Reshaping a nanobody against a Vallitalea DUF1292 protein

An aspartate on an acidic loop marks this site on the target, a DUF1292 domain-containing protein from Vallitalea. Nearby, helix and strand residues offer a mix of hydrophobic surface and further negative charge. All structures and binding effects described here are computed, not measured.

Target sequence: METIVFTFEETGEDVEFAILSSLEYEEETYLLAVEKDELELDDMTAYVLKAISLDGEDVIYEIVDDDDELLPVSEKLMDLVEDIDIDM

Starting nanobody: QVQLVESGGGSVQAGGSLRLSCAASGQTSSIATYGWFRQAPGKEREGVAALSRRLGSTYYADSVKGRFTVSLDNAKNTVYLQMNSLKPEDTALYYCAAISPIRIRGLRPESYDYWGQGTQVTVSA

Co-folded model of the target and the binder:
């Protein structure tokens, strides 16, 4: 399973995310991510991340916190989940 | 702050249907996940159904799959639990709950911050 380390801007805290799925939509890359430590639980904290390219070499991720931006991608991200048993 | 008020409970014979409502008020735009929970006398509170507003996903406990449906009316800030084919084992106090983060599955009561007072459902044989 692919993982990334995400740093929360507000606290500076690093969290390891497991990536459940990814989607290219309108030339943006979106990830559905969950906290790795929660993968074995009946309930997981999820985030939708958007990849932001910095001059073509580094990529940072931002949490998508806008319902209008989430609407076109959320169902597709959930449909693409392969590594865990999620019942839609 | 968010306030949740359940309604729609009552008594029904086995095989019947009820629809529970959960009216949410306050800072509801911050809520990403709603859940329905229940507690029968002498038992621990258990998850019944959860809905992620932001992902558009639902999840159900095995004991209610195919019989219960959770839904959300965003315009009214109201979450519903449609309960069909009710059994005496469904008798319990039903709670609505909410939390800001997106939750996948979402049947763990310890994860929820906001709770209603509950509405009683009684199913007689």
């Amino acid at each position: 399973m692919e993982t990334i380390v995400f740093t929360f801007e507000e606290t500076g805290e690093d969290v390891e995310f497991a990536i459940l799925s990814s989607l290219e939509y309108e030339e943006e890359t979106y990830l559905l991510a969950v906290e790795k430590d929660e993968l074995e639980l009946d309930d997981m904290t999820a985030y939708v991340l958007k990849a932001i390219s910095l001059d073509g070499e580094d990529v940072i991720y931002e949490i998508v916190d806008d319902d209008d931006e989430l609407l076109p991608v959320s169902e597709k991200l959930m449909d693409l989940v392969e590594d865990i048993d999620i019942d839609m | 702050q968010v306030q949740l008020v359940e309604s729609g409970g009552g008594s029904v014979q086995a095989g019947g249907s009820l629809r529970l409502s959960c009216a949410a008020s306050g800072q509801t735009s911050s809520i990403a996940t709603y859940g329905w929970f229940r507690q029968a006398p002498g038992k621990e509170r258990e998850g019944v159904a959860a809905l992620s507003r932001r992902l558009g996903s639902t999840y159900y406990a095995d004991s209610v799959k195919g019989r219960f449906t959770v839904s959300l009316d965003n315009a009214k800030n109201t979450v519903y639990l449609q309960m069909n084919s009710l059994k005496p084992e469904d008798t319990a106090l039903y709670y609505c709950a909410a939390i800001s983060p997106i939750r996948i599955r979402g049947l763990r009561p310890e994860s929820y911050d906001y709770w209603g007072q509950g509405t009683q459902v009684t199913v007689s044989a």

Numbering runs sequentially along each chain, without an antibody scheme. The aspartate is target D43, and the binder's CDR3 loop meets it with R103, R108 and S111. In the same loop, binder I102 and I104 form main-chain hydrogen bonds with target A46 and M44, respectively. In the binder's CDR2, R53 and R54 form salt bridges with target D67, while L55 rests against target L32 and M78. Each variant is built on and compared with the baseline, the best design so far.

Per the model, R103M probably boosts affinity for the target. The CDR3 arginine has a salt bridge to target D43 and a hydrogen bond to T45. Methionine gives these up but stays against D43 and M44. Elsewhere, binder P101, I104 and G106 gain contacts with target T45, M78 and D43, respectively, so a resettled loop may repay the loss. R103M enters the baseline.

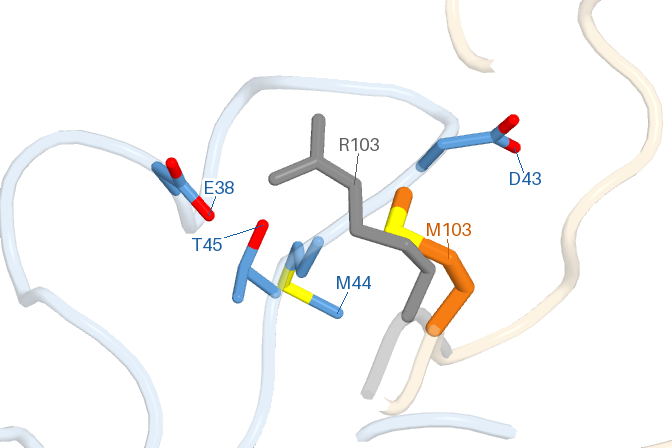
R103M, with the old side chain in gray, the new one in orange and target E38, D43, M44 and T45 in blue. In every panel, a dashed line is a polar contact in that particular model; the text counts only contacts that most of the models share.

For P101K+L107R, the model expects binding to hold about level. In CDR3, lysine touches target T45 as proline does. Arginine keeps leucine's main-chain hydrogen bond to target D43 and adds contact with D42. Extra positive charge near an acidic loop is apparently not enough in itself, and the baseline stays.

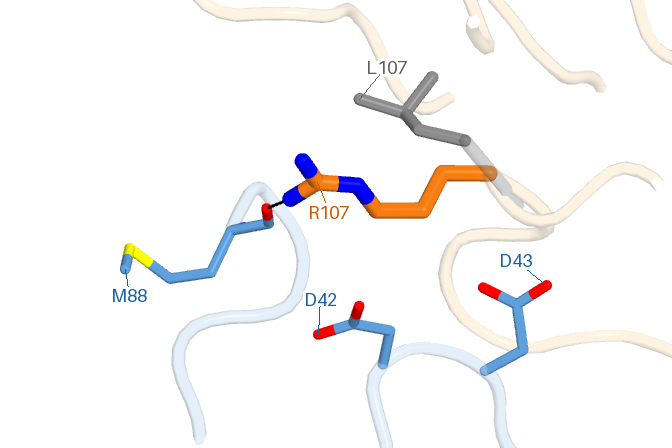
L107R beside target D42, D43 and M88.

Our calculations indicate that R54Y favors complex formation. In CDR2, arginine pairs with target D67 and also contacts D65, L70 and S74. Tyrosine hydrogen-bonds to D67 and lies against it, L70 and L71. A ring tipped with a hydroxyl plausibly suits a helix that sets an acid beside leucines. Binder L55 also trades target L32 for S74, and binder I104 leaves target M78. R54Y is carried forward.

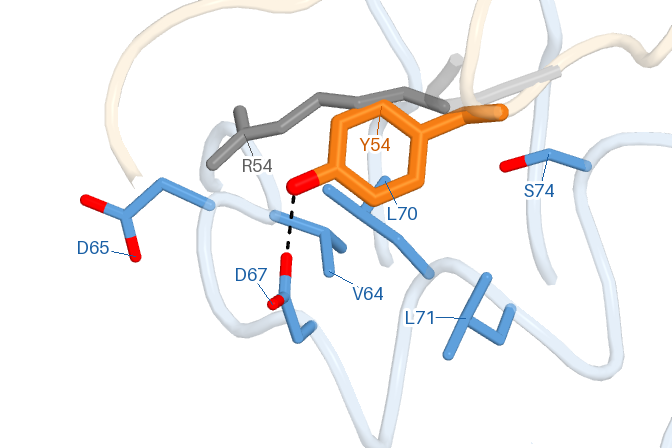
R54Y among target D65, D67, L70, L71 and S74.

Modeled next is Y54E+I104H, which appears to impair binding severely. No reliable bound arrangement emerges, so the new contacts are unknown. Glutamate could be repelled by target D67, and histidine may be too polar to replace isoleucine against target M44, A46 and I86. Either could be responsible, and neither is kept.

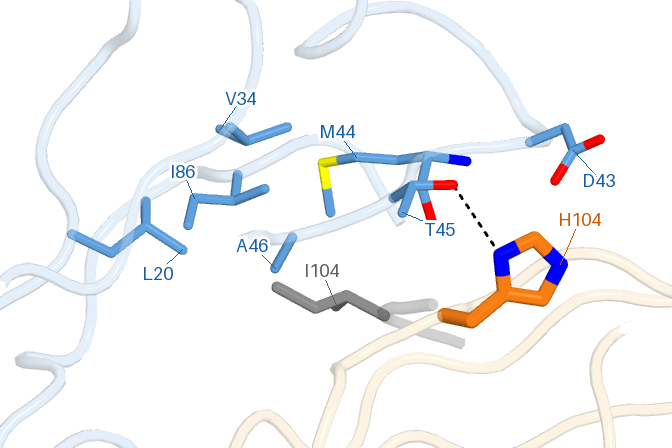
I104H with target V34, M44, A46 and I86.

I99T+P101Q probably raises affinity, according to the model. Neither isoleucine nor threonine at CDR3 position 99 touches the target consistently. Glutamine keeps proline's contact with target T45 and adds a hydrogen bond to it. Binder Y54 gains a main-chain bond with target E75, while binder M103 loses target M44 and binder S111 loses its bond to target D43. The T45 bond is a tempting explanation, but the changes are not separated here. Both join the baseline.

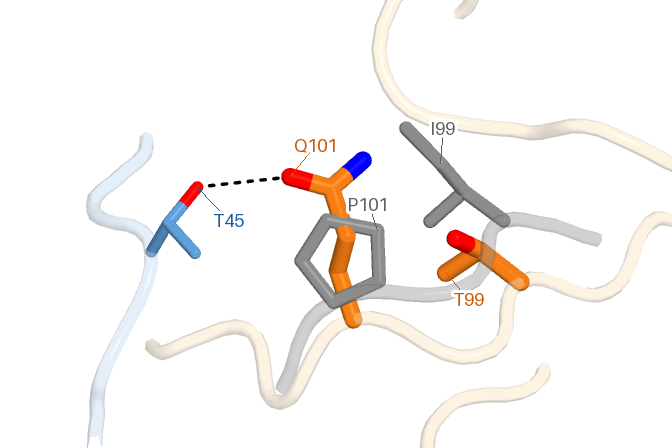
I99T and P101Q shown with target T45.

For R53Y+Y54S, the model expects binding to fall sharply. Tyrosine at binder position 53 touches target L71 in place of arginine's salt bridge to D67. Serine at 54 loses the ring's contacts along the target helix, making only a main-chain hydrogen bond to S74. Both positions thus let go of D67, a likely part of the cost. The baseline stands.

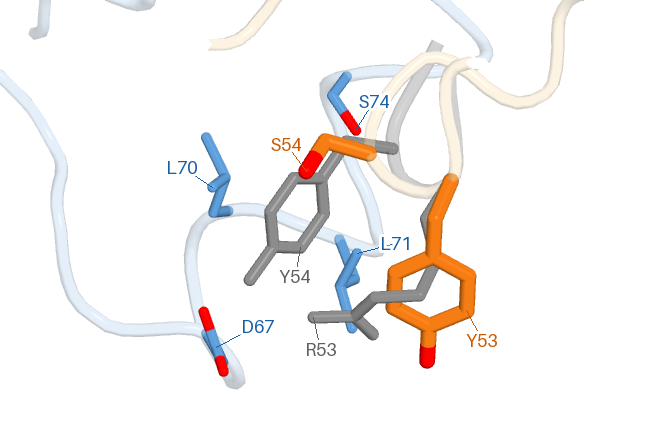
R53Y and Y54S facing target D67, L70, L71 and S74.

The calculations indicate that Y54A strongly disfavors complex formation. Alanine bonds through its main chain to target S74, but tyrosine's contacts with D67, L70, L71 and E75 are gone. This lone change isolates the position and suggests that a methyl group is too small to cover the helix surface. Tyrosine stays.

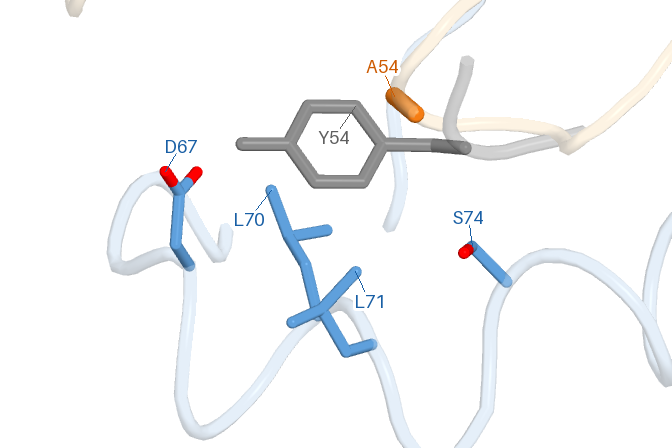
Y54A near target D67, L70, L71 and S74.

When the reversion Y54R is modeled, it appears to impair binding. Arginine forms salt bridges with target D65 and D67 and still reaches L70, but lacks tyrosine's contacts with L71 and E75. Binder L55 also loses target S74. The setback is smaller than with alanine, suggesting that a long charged side chain partly substitutes for the ring. The baseline keeps Y54.

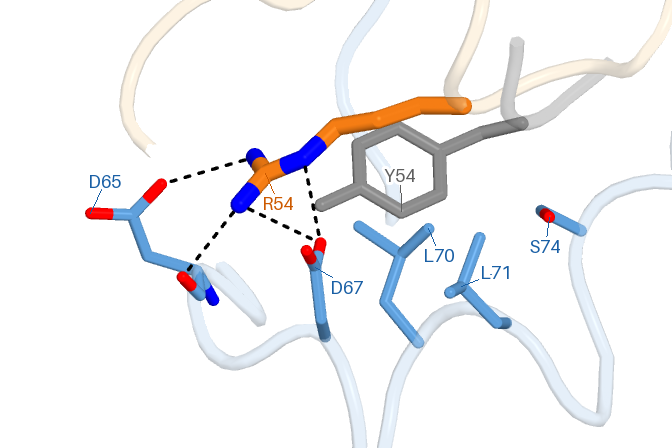
Y54R with target D65, D67, L70, L71 and S74.

Per the model, L55F+I102Y probably lowers affinity a great deal. In CDR2, phenylalanine keeps leucine's contact with target S74, loses M78 and reaches L32, A46 and V48. In CDR3, tyrosine preserves isoleucine's hold on target A46 and adds L70. The broader contacts do not explain the decline, although the rings may fit awkwardly as both approach A46. The pair is dropped.

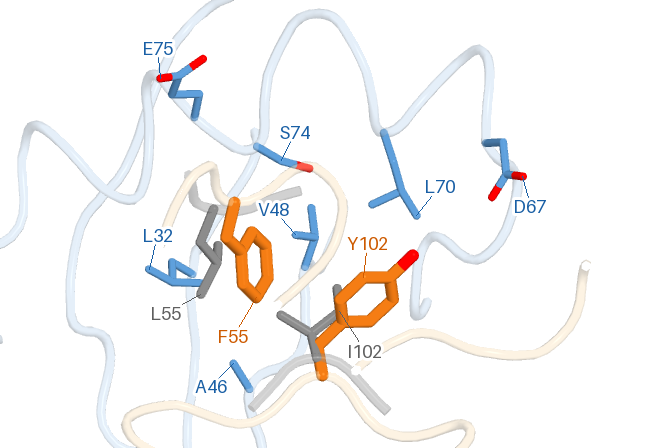
L55F and I102Y among target L32, A46, V48, L70 and S74.

With R108N, the model expects binding to stay much the same. Like arginine, asparagine sits against target D43 and hydrogen-bonds to it through the main chain. Such a bond needs no particular side chain, which may explain why this CDR3 position can spare its charge. The baseline retains R108.

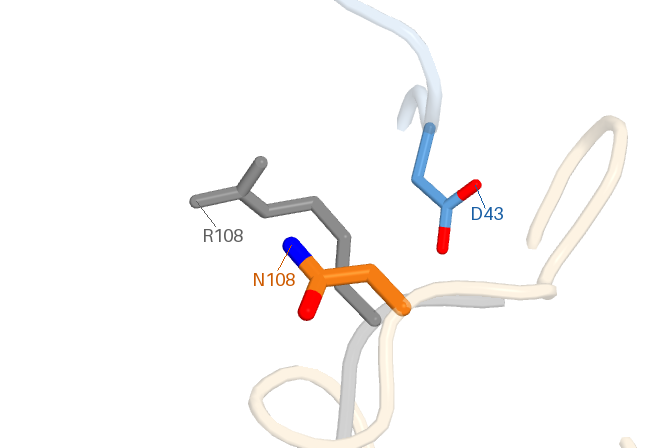
R108N next to target D43.

Our calculations indicate that Y54G+L55F heavily disfavors the complex. The binder cannot be placed with confidence, leaving no new contacts to inspect. Glycine removes the ring that covers target L70 and L71, and phenylalanine replaces the leucine beside target S74 and M78. The result agrees with the other small residues at binder position 54, but phenylalanine may contribute too. Neither is adopted.

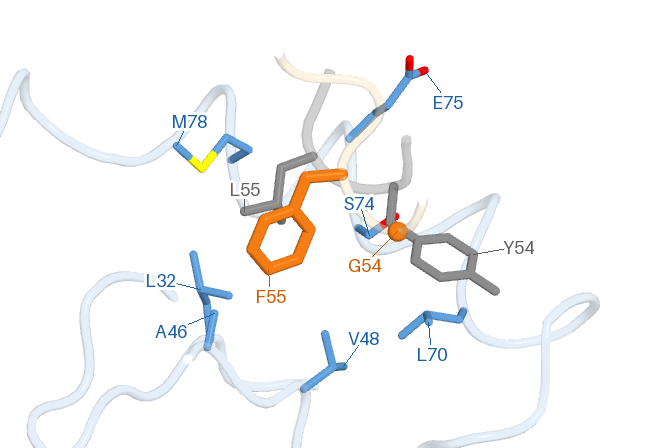
Y54G and L55F with target L32, L70, S74, E75 and M78.

The change modeled here is S111D, and it appears to enhance binding. The baseline's CDR3 serine only grazes target D43, and aspartate puts a like charge near it, which would ordinarily be unfavorable. Meanwhile, binder R105 gains contact with D43 and binder M103 loses it. The loop may be shifting, but these contacts do not account for the gain. S111D is carried forward.

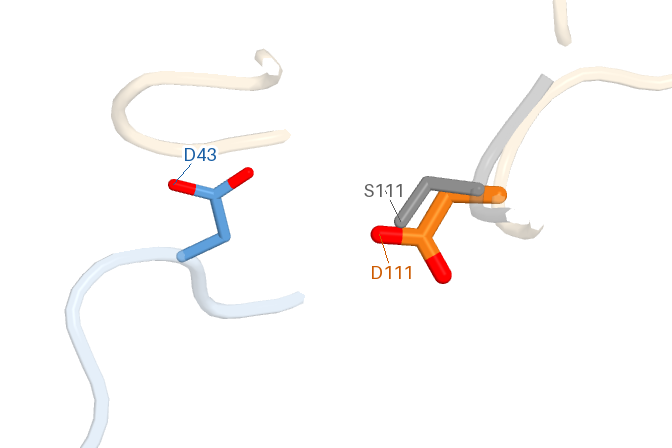
S111D alongside target D43.

According to the model, M103R+R105K probably increases affinity. Methionine at binder position 103 by now touches only target T45. Arginine adds a salt bridge to D43 and hydrogen bonds to T45 and the M44 backbone. Lysine at 105 keeps the old contacts with target D42 and D43 and adds a main-chain bond to D43, while binder Q101 and L107 lose hydrogen bonds. Since methionine was preferred earlier, either the best residue at 103 depends on its neighbors or lysine supplies the gain. Both changes enter the baseline.

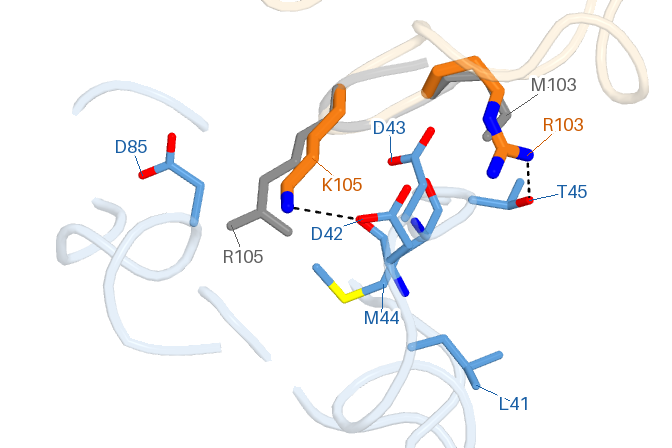
M103R and R105K along target D42, D43, M44 and T45.

For Q101P+K105R, the model expects binding to drop steeply. Both changes restore starting CDR3 residues. Proline only brushes target T45, where glutamine sits against it, and arginine keeps lysine's contacts while adding target M88. Such modest differences leave the size of the loss unexplained. Q101 and K105 remain, with their separate contributions unknown.

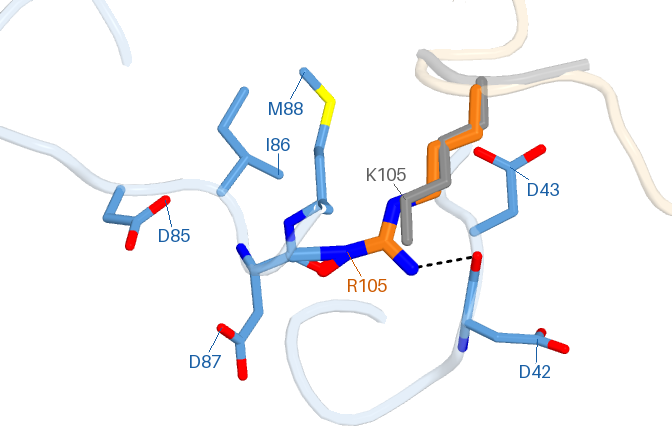
K105R near target D42, D43, D85 and M88.

The calculations indicate that Y59H is roughly neutral toward complex formation. This CDR2 tyrosine has no lasting contact with the target, and histidine merely skims target I86 and D87. The position seems too peripheral for the swap to matter, and the baseline is unchanged.

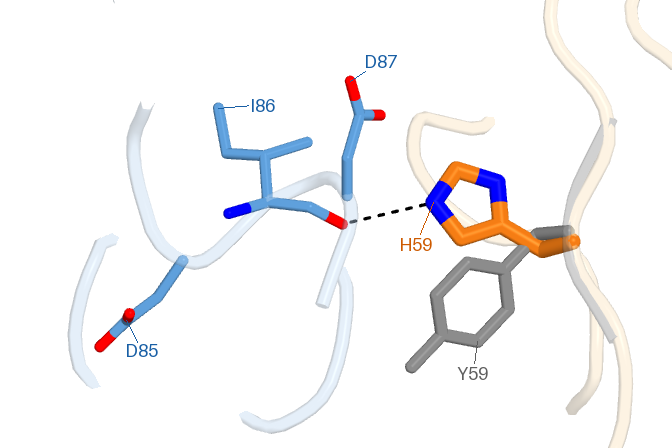
Y59H with target D85, I86 and D87.

As modeled, R103Y+D111S appears to impair binding greatly. Tyrosine lies against target D43 and T45 without arginine's salt bridge or hydrogen bonds. Serine regains a hydrogen bond to D43, and the bonds made by binder residues 105 to 108 rearrange. Lost polar contacts at 103 need not be the cause, since methionine once did well without them, and undoing the favorable S111D may matter as much. Both changes are discarded.

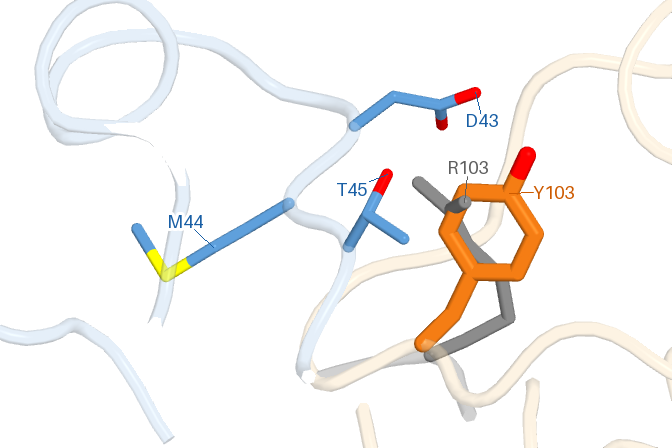
R103Y against target D43, M44 and T45.

Per the model, I102Y+L107S probably weakens affinity by a wide margin. In CDR3, tyrosine keeps isoleucine's contacts with target A46, and serine, like leucine, hardly reaches target D43. Binder L55 cedes target M78 to binder S57, and binder R103 shifts its packing from target T45 to D43. I102Y again accompanies a large loss, hinting that a ring fits poorly there, though it is never tested alone. The baseline holds.

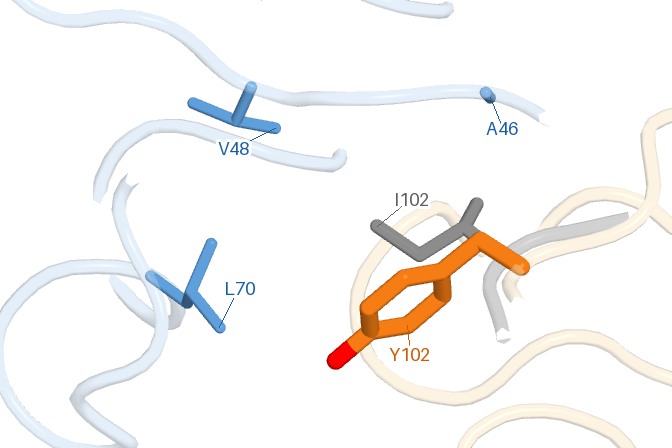
I102Y beside target A46, V48 and L70.

For Y54R+I104M, the model expects binding to fall. Arginine again forms a salt bridge with target D67 but gives up L71 and E75. Methionine preserves isoleucine's contacts with target V34, M44 and A46, adding M78 and a main-chain bond to D43. Y54R alone gives a similar decline on an earlier baseline, so methionine may be tolerated without making up for it. Neither is kept.

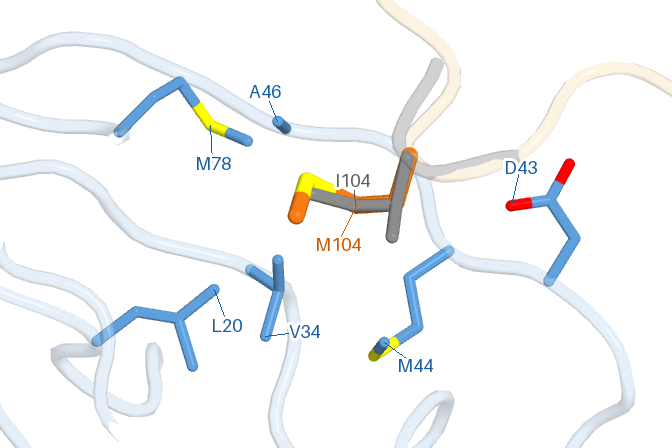
I104M among target V34, D43, M44, A46 and M78.

The best design overall is the baseline reached with M103R+R105K. It differs from the start by R54Y+I99T+P101Q+R105K+S111D, with position 103 back at arginine. Its predicted binding is far better than the starting nanobody's, and its interface is modeled with confidence.

Final sequence: QVQLVESGGGSVQAGGSLRLSCAASGQTSSIATYGWFRQAPGKEREGVAALSRYLGSTYYADSVKGRFTVSLDNAKNTVYLQMNSLKPEDTALYYCAATSQIRIKGLRPEDYDYWGQGTQVTVSA

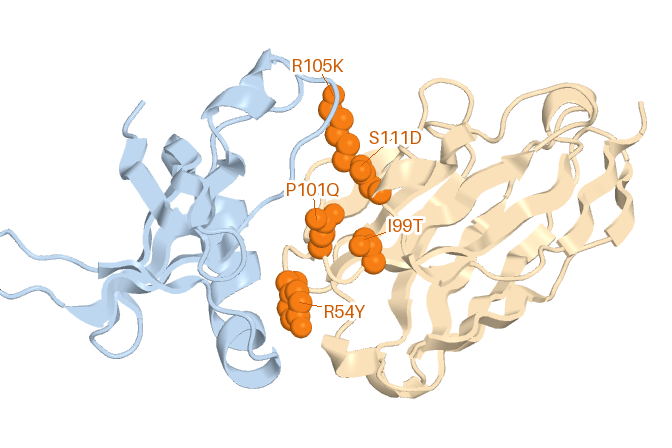
The final complex, with the target in pale blue, the binder in pale orange and side chains that differ from the start as orange spheres.

The predictions favor a binder that holds both the target's helical patch and its acidic loop. At the helix, the clearest preference is tyrosine at binder position 54, which covers target L70 and L71 while hydrogen-bonding to D67. On either side, binder R53 supplies a positive charge for D67, and L55 an aliphatic side chain for target S74 and M78.

At the loop, the favored design uses hydrophobic I102 and I104 to pair backbones with target A46 and M44. Polar Q101 and positively charged R103 and K105 on the binder engage target D42 through T45, although their support comes from paired changes, and methionine can also serve at 103 in an earlier setting. Aspartate is favored over serine at binder position 111 despite the nearby acid, while the swaps tried at 59 and 108 matter little.

The predictions argue most firmly against small residues at binder position 54, and less strongly against arginine there. Glutamate at 54, histidine at 104 and aromatic rings at 53, 55, 102 or 103 also merit caution, though each appears only in paired changes. On this target, neither more positive charge nor more contact guarantees better predicted binding.